The starting design is a helical minibinder of 89 residues that rests its first, second and fourth helices against a DUF3263 domain-containing protein from Gordonia. All structures and binding outcomes described here are computed, not measured.

The target sequence: MNDATELVAYAESWYRYGGGDPDDILVRFGLTEVAYFTRLREALSTDTTLDPAVRDAIDEVASRRIDAGPGHAMPA

The starting binder: LRRLSRRERRRLRREARQLRKTNQKLMKRLSKRARRKVIRMMRRFAENEEAAEEAEAEEEEVSEEEAALIARIFKALRTLFMINKLLSQ

Predicted complex (target, then binder):
């Protein structure tokens, strides 16, 4: 089992709710929001086990979270 | 400026996985207040490694037992953060 599997499993639980709480991601994985979603997209690009519709939905969430991250990090 | 070997990457991934697994168990033992403190400490650490020491020193109503758990969890999370940086190169 590898790190990619854990990132995808977490996303499967949370993509319908916006992709996951950045604080939870930080304390679970030791990753910032952008780092987690960047790695998630990399994992999805090589994943063949997911339903294509689910993979596409997760990827869309990841893309949105990456795009909003650095340019939307006003509070931080 | 040294690149990691394939063997070194595998070892770091195993270590990271074990750290995540152990920490998830420890986090379940924390009260809601203690969990929030861990989150604050990690948020500040991710922004500025020096700021994490200030967050740890902040007074919070947690038991001495919970304070020890927080310290152990936070040390593991810092290690995880560093491993993640090394693996991203």
């Amino acid at each position: 089992m590898n790190d990619a599997t854990e990132l995808v499993a977490y996303a499967e639980s949370w993509y319908r709710y916006g992709g996951g709480d950045p604080d939870d991601i930080l304390v679970r994985f030791g990753l910032t929001e952008v780092a987690y979603f960047t790695r998630l997209r990399e994992a999805l690009s090589t994943d063949t086990t997911l339903d294509p519709a689910v993979r596409d939905a997760i990827d869309e969430v990841a893309s949105r979270r990456i795009d909003a991250g650095p340019g939307h990090a006003m509070p931080a | 400026l040294r690149r990691l070997s394939r063997r070194e990457r595998r070892r770091l991934r195993r270590e990271a996985r074990q750290l995540r697994k152990t920490n998830q168990k420890l986090m379940k033992r924390l009260s809601k207040r203690a969990r929030r403190k861990v989150i604050r400490m990690m948020r500040r650490f991710a922004e500025n490694e020096e700021a994490a020491e200030e967050a740890e020193a902040e007074e919070e109503e947690v038991s001495e037992e919970e304070a020890a758990l927080i310290a152990r969890i936070f040390k593991a999370l810092r290690t995880l953060f560093m491993i993640n940086k090394l693996l991203s190169q």

On helix 1, the binder's Arg20 forms salt bridges with target Asp3 and Glu6. On helix 2, Arg35 and Arg43 pair with target Asp24 and Asp23, while Met42 covers target Leu26 and Val27. Helix 4 crosses the adjoining loop, where Asn84 hydrogen-bonds to the backbone of target Phe29 and Gly30. Residues belong to the binder unless identified as the target's.

## Step 1

Ser5 and Arg78 have no lasting target contact, and Ser88 grazes target Arg39. What do Ser5Thr, Arg78Met and Ser88Asp do?

They are expected to help, and this design becomes the running best. Asp88 forms a salt bridge with target Arg39, and Arg17 gains one with target Asp3. Charge pairing is the likely benefit, since Thr5 and Met78 stay out of contact, though no mutation is tested alone.

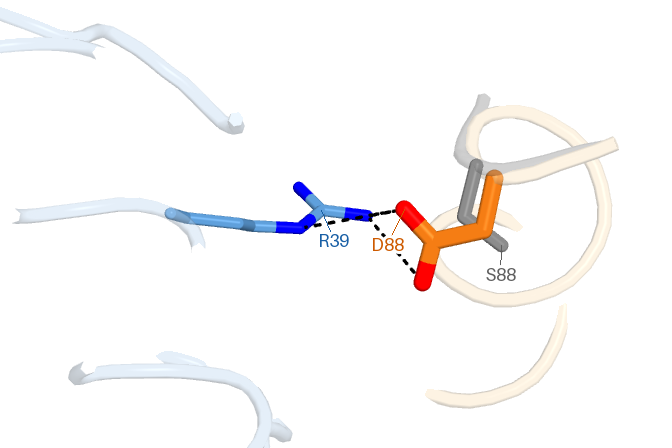
Ser88Asp beside target Arg39, with the old side chain gray, the new one orange and target residues blue. The close-ups each come from a single predicted structure, whose polar contacts are dashed; only those that persist from model to model count as bonds in the text.

## Step 2

Ala16 is unengaged, Arg20 meets target Glu6 and Phe29, Leu77 touches target Val27, and Asn84 bonds to the target's backbone. How do Ala16Phe, Arg20Ser, Leu77Met and Asn84Arg fare?

The set is computed to be strongly unfavorable and is dropped. The binder shifts: Phe16 reaches target Phe29 and Ser20 target Arg28, but Met77 loses contact. Arg84 gives up the bond to target Gly30 and lies near target Arg39, where like charges probably repel.

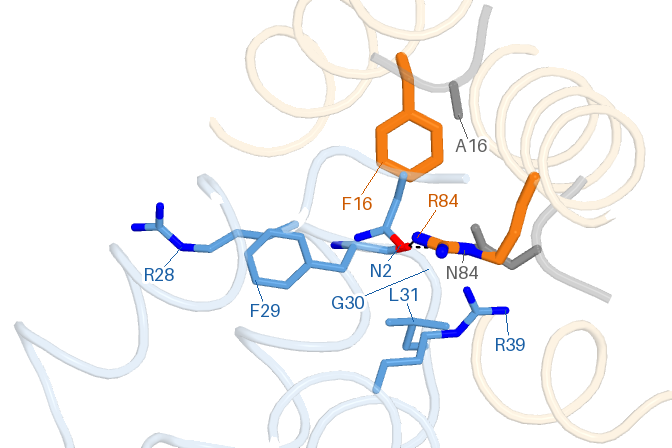
Asn84Arg and Ala16Phe, with target Phe29, Gly30 and Arg39.

## Step 3

Phe81 lies against target Leu26 and Thr32, and Asp88 pairs with target Arg39. What follows from Phe81Tyr and Asp88Phe?

These mutations are expected to hurt, so the running best stands. Tyr81 only brushes target Gly30 and Thr32. Phe88 leans on target Arg39, but a neutral ring probably cannot replace the salt bridge.

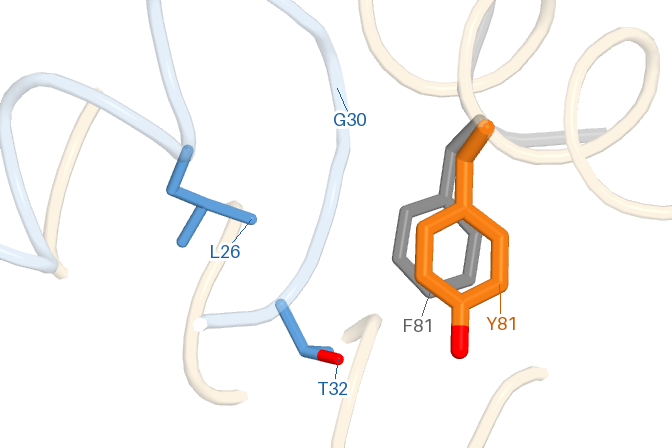
Phe81Tyr among target Leu26, Gly30 and Thr32.

## Step 4

Phe81 touches target Leu26 and Thr32, while Asn84 hydrogen-bonds to target Phe29 and Gly30. What happens with Phe81Leu and Asn84Met?

The pair is predicted to be severely damaging and is discarded. No reliable binding arrangement emerges, so there are no new contacts to read. One plausible cause is that methionine's side chain cannot donate the hydrogen bonds that asparagine's amide does.

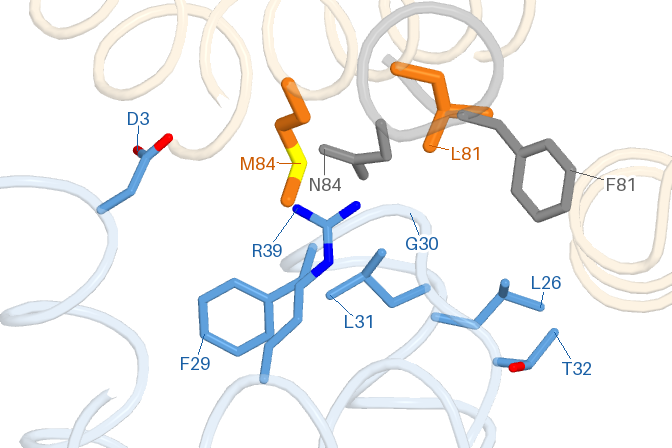
Asn84Met and Phe81Leu, with target Leu26, Phe29, Gly30 and Thr32.

## Step 5

Arg13 has no steady partner, Arg17 and Arg43 pair with target Asp3 and Asp23, and Leu77 meets target Val27. Where do Arg13Gln, Arg17Ala, Arg43Gly and Leu77Val lead?

They are expected to hurt badly and are not kept. Val77 touches target Leu26 and Val27, but the salt bridges from positions 17 and 43 vanish, and Arg35 and Leu80 lose contacts too. Stripping positive charge from beside an acidic surface is a likely cost, and glycine may also loosen helix 2.

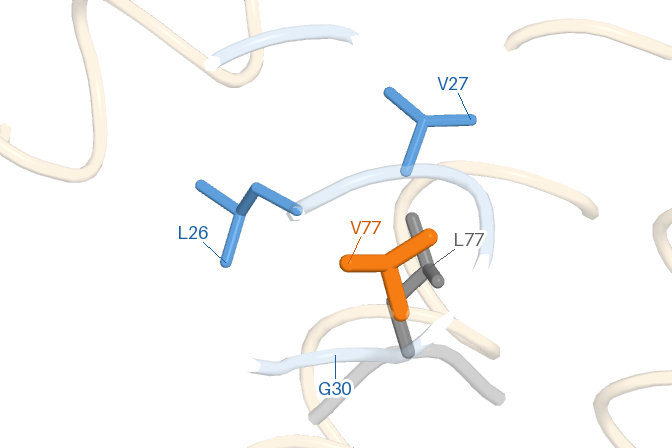
Leu77Val near target Leu26, Val27 and Gly30.

## Step 6

Arg17 pairs with target Asp3, and Asn84 holds the backbone of target Phe29 and Gly30. What should we expect of Arg17Lys and Asn84Phe?

This combination is computed to be highly unfavorable and is set aside. The binder cannot be placed with confidence. Lysine preserves the charge, whereas phenylalanine replaces a small polar group with a bulky ring, making it the likelier culprit, though either may contribute.

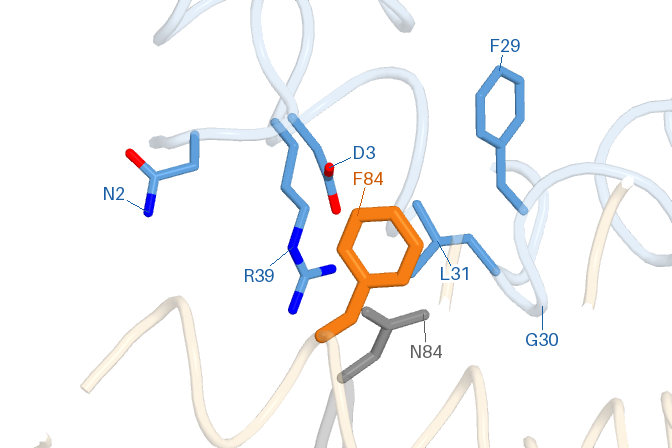
Asn84Phe with target Phe29, Gly30, Leu31 and Arg39.

## Step 7

Arg35 forms a salt bridge with target Asp24, as Asp88 does with target Arg39. How does the design respond to Arg35Phe and Asp88Glu?

The mutations are predicted to be very damaging, leaving the running best unchanged. Phe35 settles on target Val27, while Glu88 merely skims target Ala35. Glutamate keeps the charge yet loses the salt bridge, which suggests that length matters here.

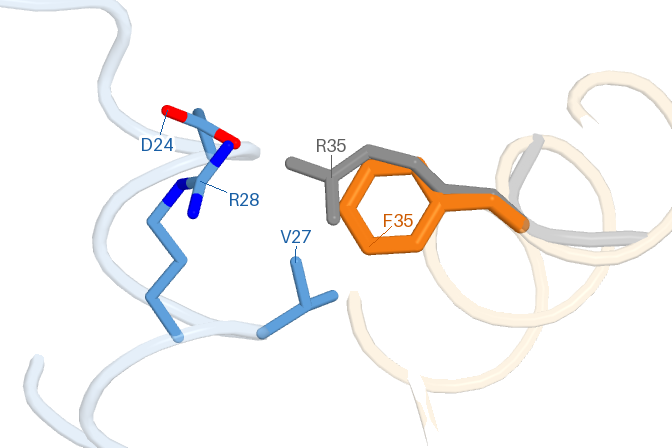
Arg35Phe near target Asp24, Val27 and Arg28, with the old binder overlaid on the new pose.

## Step 8

Arg17 reaches target Asp3, and Phe81 rests on target Leu26 and Thr32. What comes of combining Arg17Lys with Phe81Leu?

Together they are expected to hurt greatly, and neither is retained. Lys17 loses the salt bridge and just grazes target Met1, while Leu81 touches target Leu26 and Leu31. With Asn84 intact this time, arginine's reach, phenylalanine's broad ring or both appear to matter in their own right.

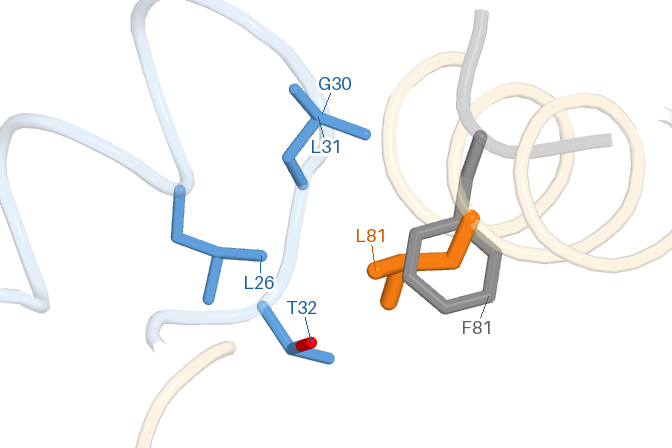
Phe81Leu among target Leu26, Gly30, Leu31 and Thr32.

## Step 9

Arg13 is unengaged, Ile39 lies against target Asp23, and target Arg39 is brushed by Leu87 and paired with Asp88. What about Arg13Glu, Ile39Leu, Leu87Met and Asp88Glu?

Computed to be strongly unfavorable, the set is dropped. No trustworthy placement remains to explain why. Glu13 may be repelled by the target's acidic amino-terminal region, and Glu88 may miss its partner again.

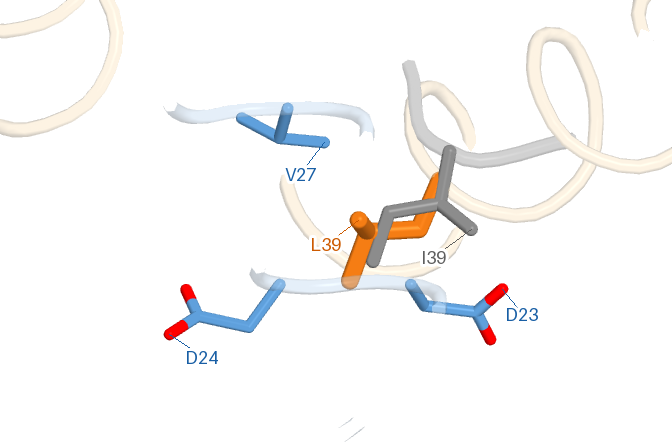
Ile39Leu with target Asp23, Asp24 and Val27.

## Step 10

Ser63 sits in a loop without steady target contact, and Leu77 touches target Val27. What is the effect of Ser63Asp and Leu77Phe?

The pair is predicted to be advantageous and joins the running best. Phe77 lies across target Leu26 and Gly30, while Asp63 stays unengaged. The ring probably supplies the gain, as glycine leaves room for a flat group to approach the backbone. Arg35 loses its salt bridge with target Asp24, so that pairing seems dispensable.

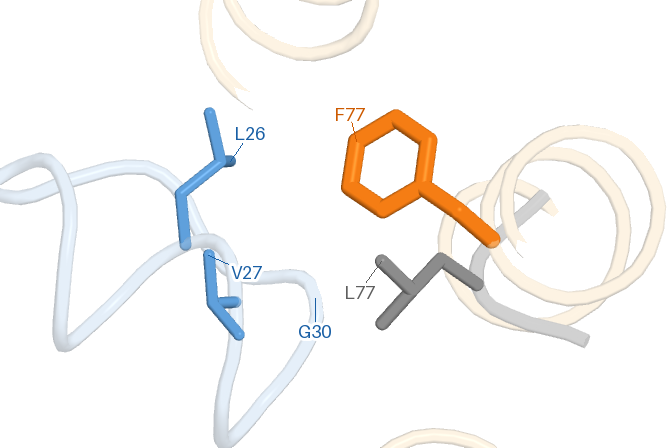
Leu77Phe beside target Leu26, Val27 and Gly30.

## Step 11

Arg43 and Asp88 pair with target Asp23 and Arg39, and Phe77 covers target Leu26 and Gly30. How do Arg43Trp, Phe77Leu and Asp88Tyr compare?

They are expected to hurt substantially and are discarded. Trp43 touches target Pro22 and Leu26 and hydrogen-bonds to target Asp23, Tyr88 leans on target Arg39, and Leu77 returns to target Val27. These contacts apparently cannot repay the loss of the salt bridges and the ring at position 77.

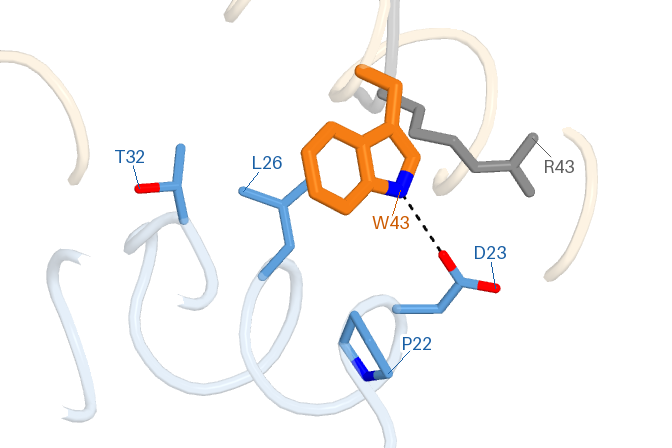
Arg43Trp with target Pro22, Asp23 and Leu26.

## Step 12

Phe81 now rests on target Thr32, and Asn84 hydrogen-bonds with target Phe29, Gly30 and Arg39. What do Phe81Ala and Asn84His bring?

They are computed to be deeply unfavorable, and the running best stays. The modelled complex is too uncertain to interpret. Alanine removes the aromatic surface, and histidine, although polar, may not reproduce asparagine's bonding geometry.

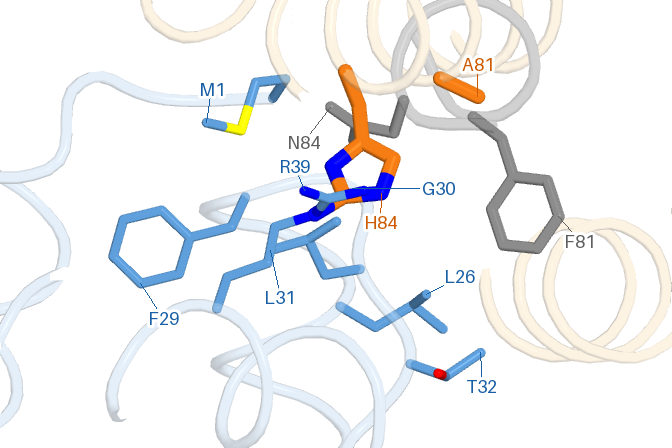
Asn84His and Phe81Ala, with target Phe29, Gly30, Thr32 and Arg39.

## Step 13

Arg13 grazes target Asp3, Ile39 spans target Asp23 and Val27, Phe81 meets target Thr32, and Asp88 pairs with target Arg39. What results from Arg13Gln, Ile39Val, Phe81Val and Asp88Ala?

The set is predicted to be heavily damaging and is not kept. Val39 retains only target Asp23, and the other new residues make glancing contacts. Asn84 also loses part of its hold on target Arg39. Shorter side chains probably thin the interface in several places at once.

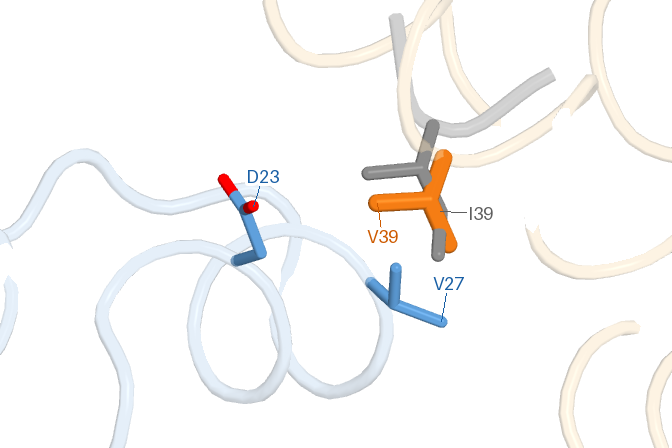
Ile39Val beside target Asp23 and Val27.

## Step 14

Target Asp3 is brushed by Arg13 and paired with Arg17, while Leu87 skims target Arg39. How do Arg13Ser, Arg17Phe and Leu87Val turn out?

These are expected to hurt considerably, so the running best holds. Phe17 lies against target Met1 and Glu6, Ser13 is out of contact, and Val87 still skims target Arg39. The likeliest cost is again the loss of positive charge near target Asp3.

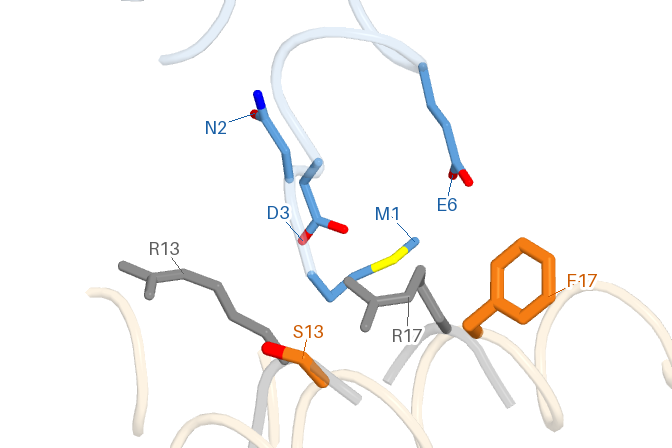
Arg17Phe and Arg13Ser, with target Met1, Asp3 and Glu6.

## Step 15

Arg20 pairs with target Asp3 and Glu6 and touches target Arg28 and Phe29. Gln24 grazes target Arg28, while Glu49 and Glu59 are unengaged. What happens with Arg20Lys, Gln24Leu, Glu49Gln and Glu59Leu?

This design is computed to be favorable and becomes the running best. Lys20 keeps its predecessor's partners except target Asp3, and Leu24 nestles against target Arg28. Leucine may suit that arginine's hydrocarbon stem. Gln49 and Leu59 make no steady contact, but removing negative charge could ease the approach to an acidic target, so the credit cannot be assigned.

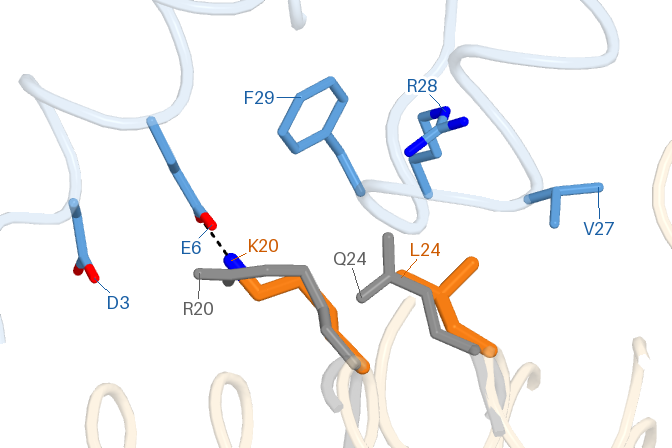
Arg20Lys and Gln24Leu, with target Asp3, Glu6, Arg28 and Phe29.

## Step 16

Arg13 now forms a salt bridge with target Asp3, and Ile39 spans target Asp23 and Val27. What do Arg13Lys and Ile39Leu do?

Conservative as they look, they are predicted to be severely damaging and are dropped. With no dependable placement, contacts cannot settle the cause. Lysine may lack the necessary reach, or leucine's different branching may fit poorly, a possibility consistent with step 9.

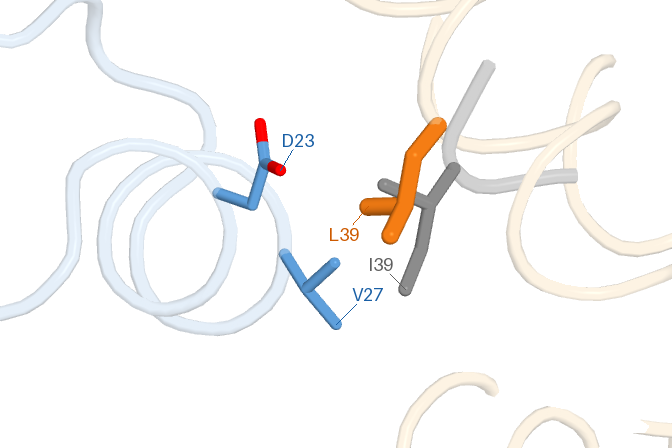
Ile39Leu near target Asp23 and Val27.

## What the target wants

The overall best is the design from step 15, which carries the mutations of steps 1, 10 and 15. It is computed to be far more favorable than the start, with a confidently predicted interface.

Its sequence: LRRLTRRERRRLRREARQLKKTNLKLMKRLSKRARRKVIRMMRRFAENQEAAEEAEAELEEVDEEEAALIARIFKAFMTLFMINKLLDQ

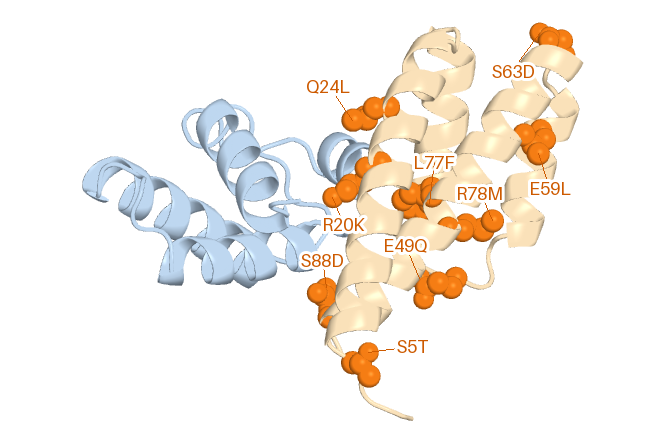
The whole final complex, with the target pale blue, the binder pale orange and side chains that differ from the start as orange spheres.

Because mutations always come in groups, preferences at single positions remain inferences. The predictions favor positive side chains facing the target's acids: Arg13 and Arg17 at target Asp3, Lys20 at target Glu6, and Arg43 at target Asp23. Opposite target Arg39, they favor the short, negative Asp88.

In the middle, they favor nonpolar cover, with Leu24, Met27, Ile39, Met42, Ala46 and Leu80 around the target's stretch from Leu26 to Gly30. The rings of Phe77 and Phe81 lie by target Gly30 and Thr32, and the small amide of Asn84 bonds to the neighboring target backbone.

The predictions argue against replacing Asn84 or Phe81, trading the retained salt bridges for aromatic bulk, or shrinking interface side chains wholesale. Even close substitutes, such as lysine at binder position 13 or 17, leucine at 39 and glutamate at 88, appear only in designs predicted to fare much worse.